# Design review: a minibinder for a DUF3291 domain-containing protein

Target, a DUF3291 domain-containing protein: MARYHLAQVNIAKAKGPMDSAVMKGFVDQLDYINQLADNSPGFVWRLQTEEGDATDISVFDDELIIINMSVWQTYEDLKQYVYSGEHLSVLKQKKDWFDKLPGSHLALWWIPSDTIPTVEEGKQALESLDTQGPTEKSFTFARPYPAPELKSA

Starting binder: GRERRRRARIREVREDLRQLREEYRELREDYRELYRENGNTPSSRSDREDVIFYRDVIRELEEELRELLAQ

Predicted starting complex, target first:
Amino acid sequence: MARYHLAQVNIAKAKGPMDSAVMKGFVDQLDYINQLADNSPGFVWRLQTEEGDATDISVFDDELIIINMSVWQTYEDLKQYVYSGEHLSVLKQKKDWFDKLPGSHLALWWIPSDTIPTVEEGKQALESLDTQGPTEKSFTFARPYPAPELKSA
Amino acid sequence: GRERRRRARIREVREDLRQLREEYRELREDYRELYRENGNTPSSRSDREDVIFYRDVIRELEEELRELLAQ
């Protein structure tokens, strides 16, 4: 009886343009990682252009900032994907491709199950973490909150 | 077969742990320095969340390794 799905946003600053040598390892793995998400239990939706990924989407005044968003049926479904060996292999290479951003770079929040999030909602979720820390409106893997209307547990 | 997959997984987990432990140490030092200089800010909180996440990933892999080695 899930009335809500879990939305996720993350941002990272690329060390160079997507067609540069430094980003080649990341770009080469994009289709594979996106297919892993697409085929993972509980996957609902991910942000993408007509080309099938999110690298063309500019939502900050810096073209090197890449935004990703996805929606999952449950927190546990998303956690299993993130902790998967295949996703972990990409996480280990993150410093080769991306520079650290100041402030929040990943946020989670619940959305009605018949909707998908907008990029503006993702930006607001990150801003909420920056100003208020984890709350029921925007939170993190380290401090999860239950979906609205489910019993707290 | 099964034994070959087990040995391959052990090697993979050991390499993953080595790299993640190095990253974890770097993240902890970055967090401690940022907190010392600026206190409880959005940036230091974000660093702390990363530290916790990496710690949790490492602990899950350590448990898997222990189970693989006990077989």

All structures and outcomes here come from computed predictions of the interface, not from measurements.

## 1. S46Q

Once S46Q is in the starting binder, the first parent, predicted affinity is about unchanged. S46, in binder helix 2, rests against target G103 and hydrogen-bonds to its backbone. The longer glutamine instead meets target S104 and H105, bonding to H105, while binder E49 gains contact with target A142. One polar contact seems to substitute for another, and the parent stays.

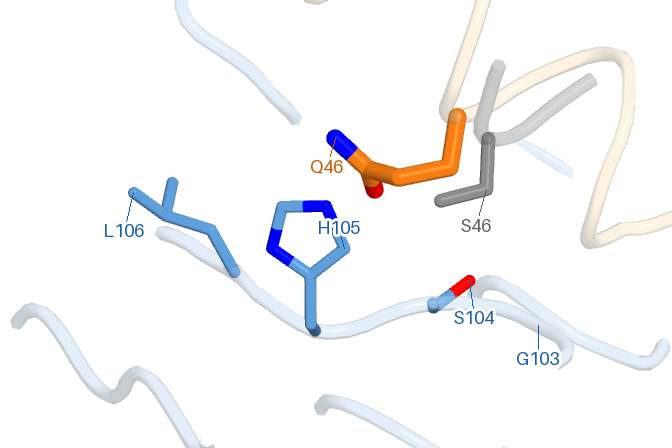
S46Q, with the old side chain in gray, the new one in orange, and target G103, S104, H105 and L106 in blue. These views use one predicted model apiece and draw its polar contacts as dashes; a bond that most other predictions lack is treated as absent in the text.

## 2. D50E

The change is D50E, and the modelled hold on the target is neither tighter nor looser. D50, in binder helix 2, lies against target H105 and hydrogen-bonds to it, whereas glutamate only grazes target K94 and H105. Keeping the negative charge may matter more than keeping that particular bond. The parent retains D50.

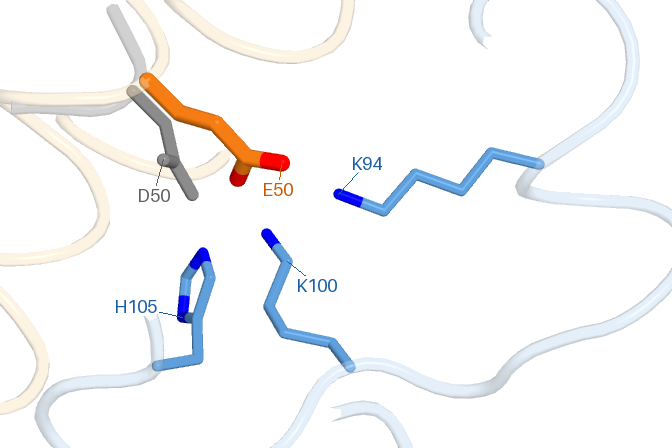
D50E beside target K94, K100 and H105.

## 3. S46L

S46L is predicted to impair binding. Leucine has no hydroxyl to reproduce serine's bond to the backbone of target G103, which suggests that this loop prefers a polar partner. The design cannot be placed reliably on the target, so its new contacts are unknown, and it is dropped.

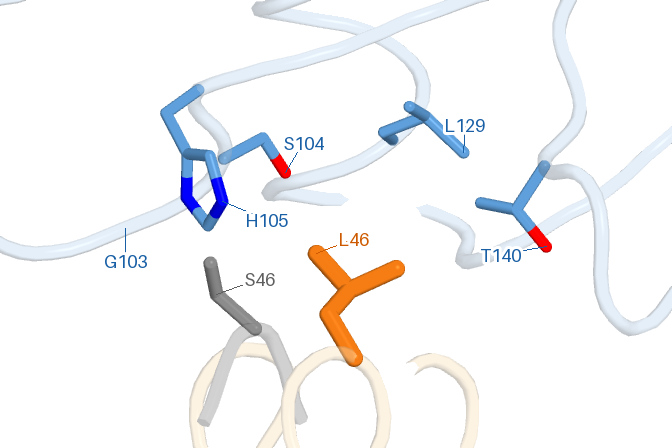
S46L with target G103, S104, H105, L129 and T140.

## 4. E49K

Here E49K is examined, and computed binding is greatly diminished. E49, in binder helix 2, sits against target T140 and hydrogen-bonds to it. The lysine design has no dependable pose, but reversing the charge near target R143 is a plausible cause of the loss. E49 stays.

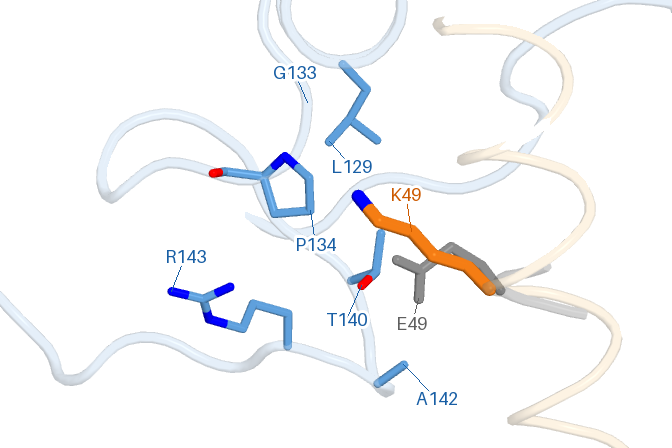
E49K laid onto the parent's pose, with target P134, T140, A142 and R143.

## 5. D50L

With D50L installed, the design is expected to be an inferior binder. Leucine removes both the charge and the group that bonds to target H105, and the binder's placement becomes uncertain. Since glutamate is tolerated, the position appears to favor an acid. The replacement is rejected.

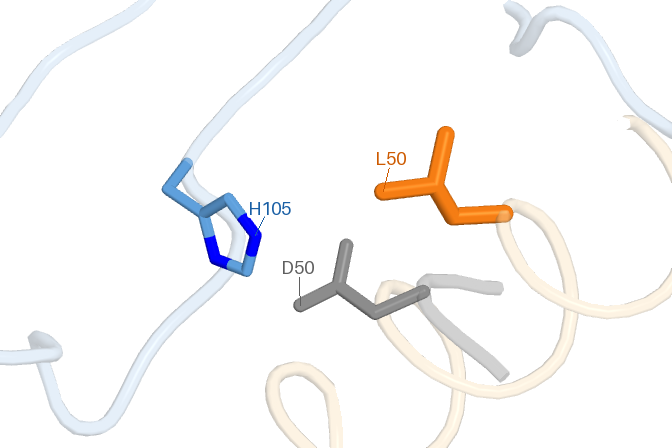
D50L next to target H105.

## 6. P42H

When P42H goes into the binder, predicted affinity falls. P42, early in binder helix 2, leans on target D130. Histidine may fit poorly where the compact, rigid proline sits, though no trustworthy pose is available to confirm this. The parent keeps P42.

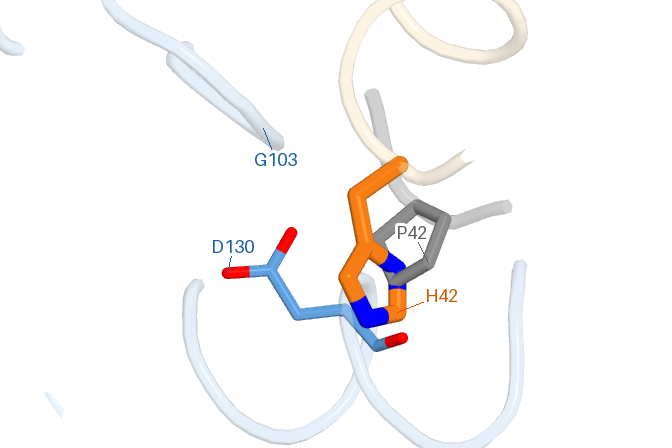
P42H with target G103 and D130.

## 7. R45H

Once R45H is in the sequence, affinity is predicted to be lower. R45 reaches from binder helix 2 to hydrogen-bond with the backbone of target D130. Histidine probably lacks arginine's reach, and it is mostly uncharged, but its contacts cannot be assigned with confidence. R45 remains.

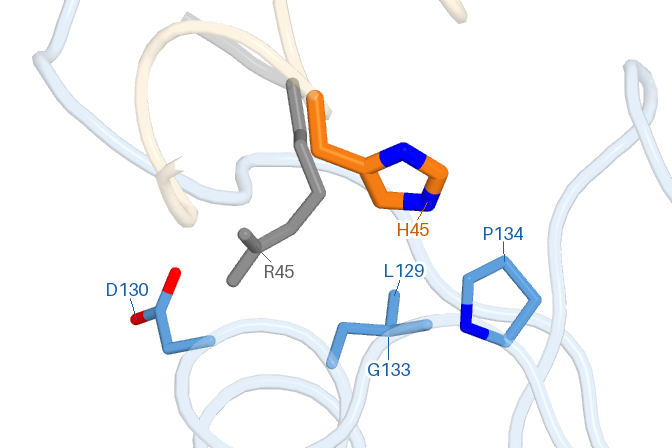
R45H with target L129, D130, G133 and P134.

## 8. E26V

The replacement E26V leaves the computed hold on the target about the same. E26, in binder helix 1, only brushes target K95, and valine makes no consistent target contact. In this pose there seems to be little to lose, and the parent stands.

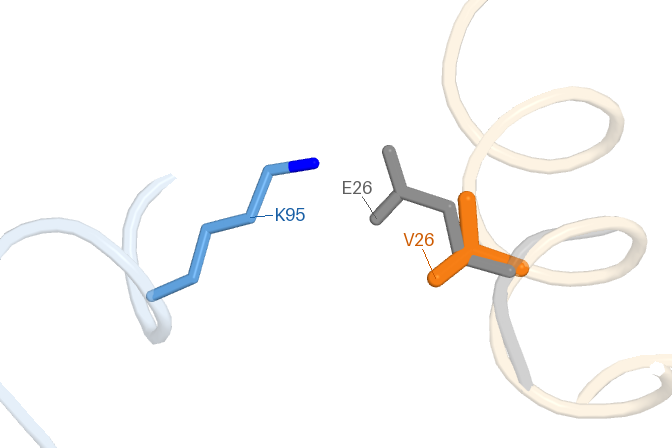
E26V and target K95.

## 9. D50H

D50H is a predicted impairment. Histidine takes the place of the aspartate bonded to target H105, and the design finds no reliable binding arrangement. Histidine can form hydrogen bonds, so its result, alongside those of leucine and glutamate, points to negative charge as the useful property. D50 is kept.

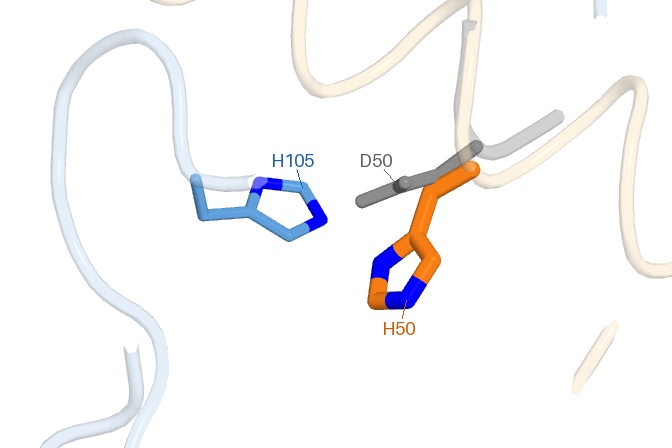
D50H beside target H105.

## 10. D16L

Here the replacement is D16L, and modelled binding is enhanced. D16, in binder helix 1, forms a salt bridge with target K92; leucine instead settles against target S84, and the binder shifts. Binder D30 gains a salt bridge with target K95, while binder S43 bonds to the backbone of target L101 and meets target P102.

The shift costs the contact between binder Q19 and target K92, along with the bonds from binder R45 and S46 to the target backbone at D130 and G103, respectively. The benefit may come from the whole rearrangement as much as from leucine's own contact. This design becomes the parent.

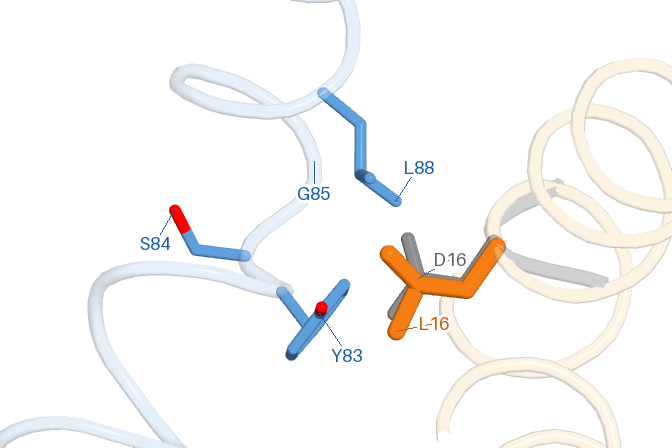
D16L, with the old binder laid onto the new pose, near target Y83, S84, G85 and L88.

## 11. S46N

With S46N installed, the design is predicted to be a far inferior binder. In the shifted parent, S46 nestles against target S104 and hydrogen-bonds to both the backbone and side chain of target H105. Asparagine touches both residues but makes neither bond, and binder D30 switches its salt bridge from target K95 to K100.

Glutamine, tolerated in the earlier parent, does bond to H105, so hydrogen-bond geometry probably counts for more than polarity alone. S46 stays.

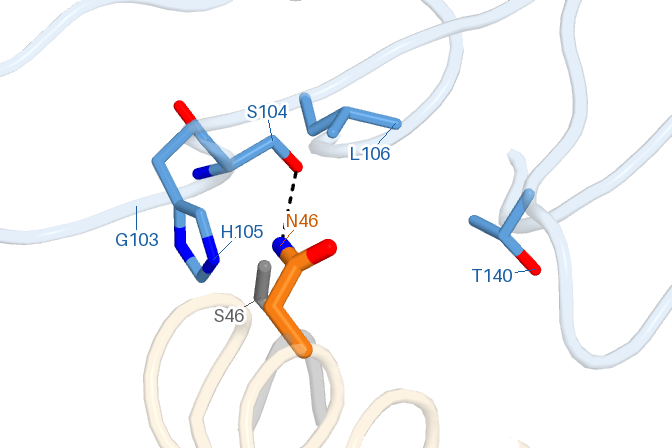
S46N with target G103, S104, H105, L106 and T140.

## 12. R45H

When R45H is put into the D16L parent, computed affinity falls sharply. R45 now only skims target D130, and histidine has no lasting target contact. That small difference hardly explains the drop. Binder S46 also loses its bond to the backbone of target H105, so part of the cost may be indirect. The replacement is discarded.

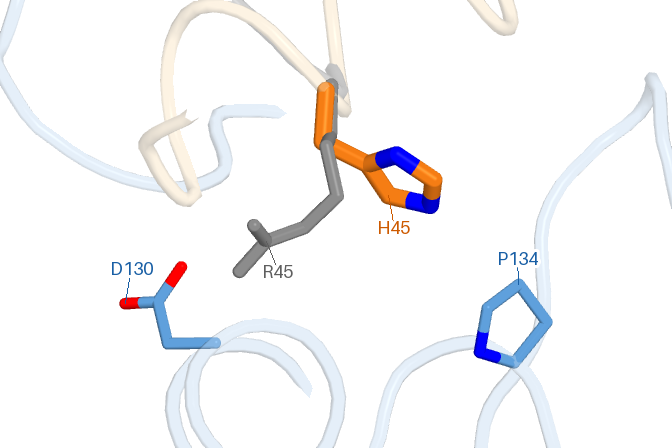
R45H with target D130 and P134.

## 13. E26D

Once E26D is in the sequence, expected affinity is higher. In this parent E26 forms a salt bridge with target K95, which the shorter aspartate scarcely reaches. On the other helix, binder R45 regains its bond to the backbone of target D130. The shorter acid may let the binder sit more favorably, but the local contacts do not explain the gain. The parent now carries D16L/E26D.

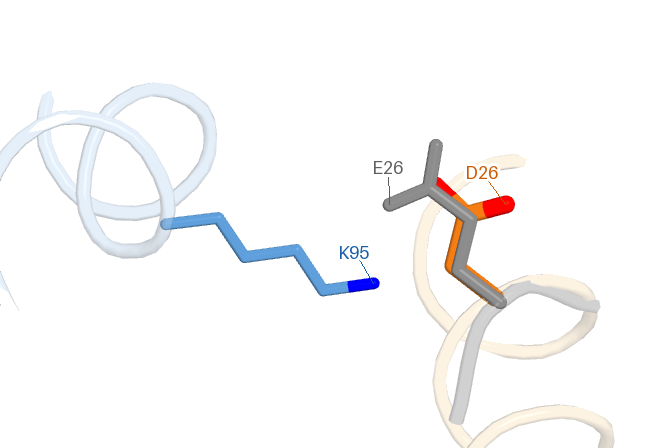
E26D beside target K95.

## 14. E49R

The change is E49R, and the predicted hold on the target is much looser. Arginine still touches target T140 but loses glutamate's hydrogen bond to it, bonding to target S104 and meeting target A142 instead. Contacts along the target loop also rearrange: binder P42 leaves G103, binder S46 no longer rests on S104, and binder S43 moves its bond from the L101 backbone to that of G103.

A new salt bridge from binder D30 to target K100 does not compensate. As with lysine, positive charge near target R143 is a likely problem, and E49 is retained.

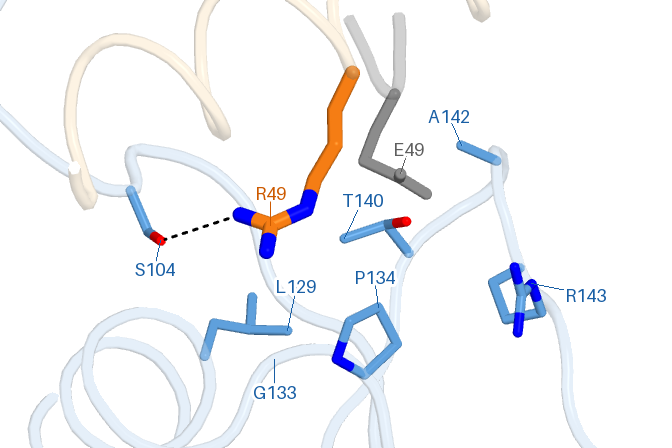
E49R with target S104, T140, A142 and R143.

## 15. E23L

E23L is a predicted improvement. E23, in binder helix 1, lies against target K92 without forming a salt bridge. Leucine keeps that contact and adds target L91, and a nonpolar side chain plausibly suits both L91 and the hydrocarbon stem of K92. Binder Q19 and D47 gain packing against target K92 and K100, respectively, while binder Y54 leaves target L88. The parent becomes D16L/E23L/E26D.

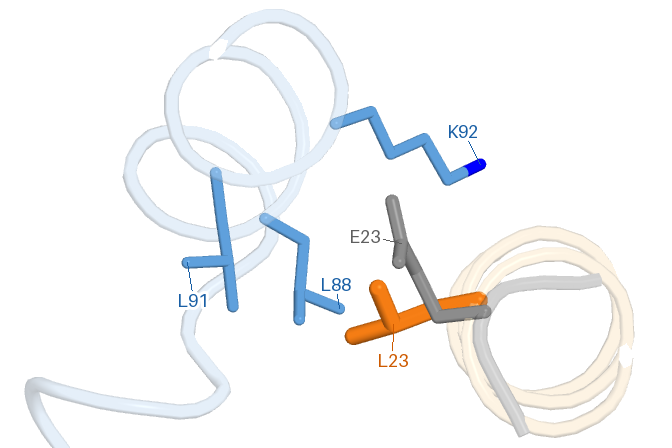
E23L with target L88, L91 and K92.

## 16. L61Y

Here L61Y is examined, and predicted binding is diminished. At this site in binder helix 2, leucine and tyrosine both contact target Y83, so the larger ring finds no new partner. Binder Q19 loses target K92, and binder R48 comes close to the like-charged target R143. These distant changes may contribute, though the cause is unclear. L61 stays.

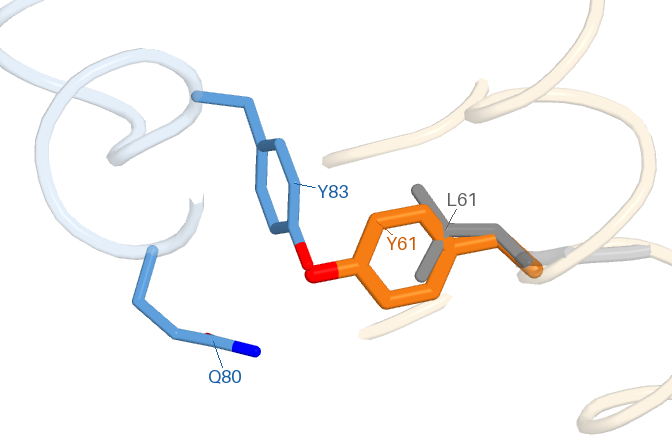
L61Y with target Q80 and Y83.

## 17. L20F

With L20F installed, the design is modelled as an inferior binder. L20, in binder helix 1, rests on target L88, and phenylalanine adds target Y83. Binder L23 gains target L88, and binder F53 and Y54 gain target V82.

However, binder Q19, D47 and L61 lose their packing against target K92, K100 and Y83, respectively. The bulkier ring seems to redistribute contacts at a net cost, and the parent keeps L20.

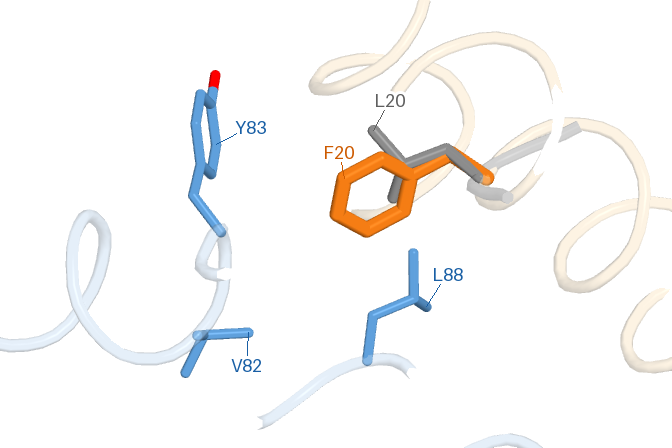
L20F with target V82, Y83 and L88.

## 18. F53Y

When F53Y enters the binder, predicted affinity falls. Either ring, projecting from binder helix 2, contacts target K79, F141 and A142. Binder E49 gains a salt bridge with target R143, but binder R48 also approaches that arginine, and binder D47 and L61 lose packing against target K100 and Y83. The added hydroxyl may be awkward to accommodate in this largely nonpolar site. F53 is kept.

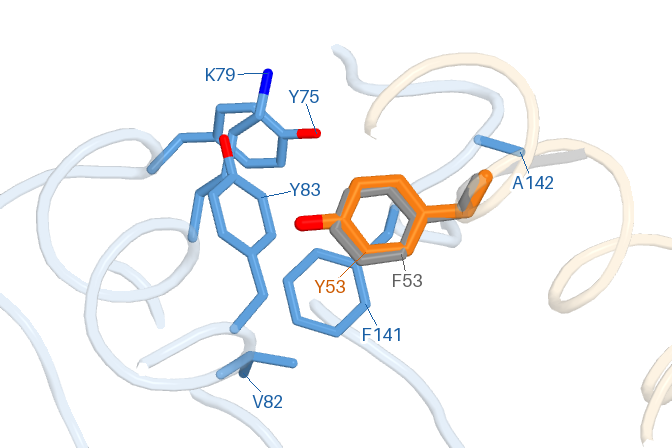
F53Y among target Y75, K79, V82, Y83, F141 and A142.

## 19. E22S

Once E22S is in the sequence, computed affinity is essentially unchanged. E22, in binder helix 1, forms a salt bridge with target K92, and serine hydrogen-bonds to the same lysine. Binder Q19 loses that lysine, while target R143 gains both a salt bridge with binder E49 and a like-charged neighbor in binder R48. These changes apparently balance, and the parent stands.

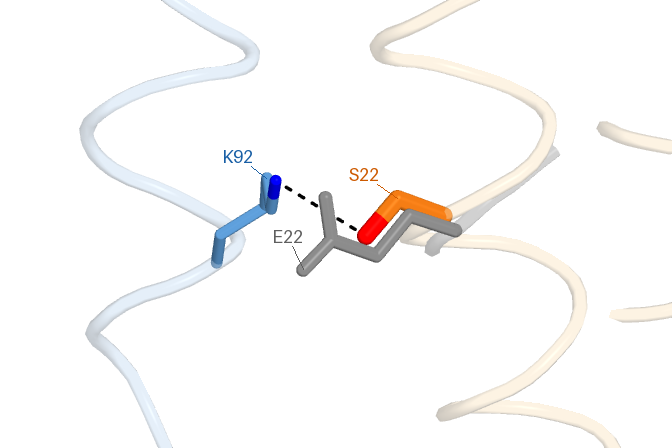
E22S beside target K92.

## The best design

D16L/E23L/E26D, from design 15, is the best overall. It is predicted to bind far better than the starting binder, and its interface is modelled with confidence.

Final sequence: GRERRRRARIREVRELLRQLRELYRDLREDYRELYRENGNTPSSRSDREDVIFYRDVIRELEEELRELLAQ

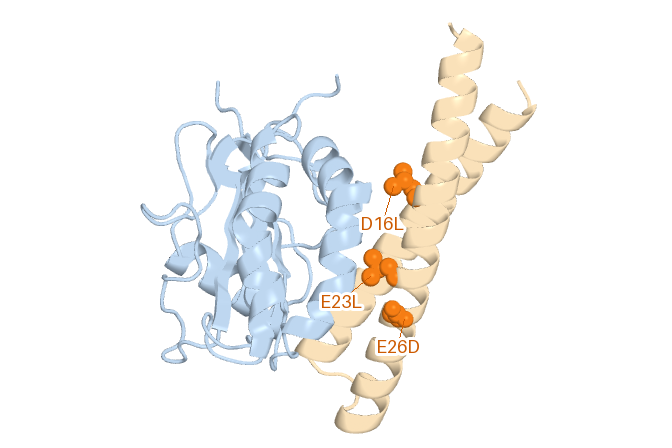
The whole final complex, with the target in pale blue, the binder in pale orange and the D16L/E23L/E26D side chains as orange spheres.

## What this target wants from a binder

Along the early part of binder helix 2, the predictions favor well-placed polar groups. S43 and S46 hydrogen-bond to the target loop from L101 to H105, and R45 reaches the backbone of target D130, with the compact P42 alongside. Acids suit binder positions 47, 49 and 50, which face target K100, T140 and H105, although D47 and S43 are untested. Further along, the predictions prefer binder F53 against target K79, F141 and A142, and binder L61 against target Y83.

On binder helix 1, they favor leucines at 20 and 23 against target L88, L91 and K92. Binder L16 and D26 also help, perhaps through the binder's placement, since neither is a main contact in the final complex. Binder position 22 accepts glutamate or serine.

The predictions argue most strongly against positive charge at binder position 49, asparagine at 46 and histidine at 45. They also disfavor leucine at 46, leucine or histidine at 50, histidine at 42, and the larger aromatic replacements at 20, 53 and 61, even where these add contacts.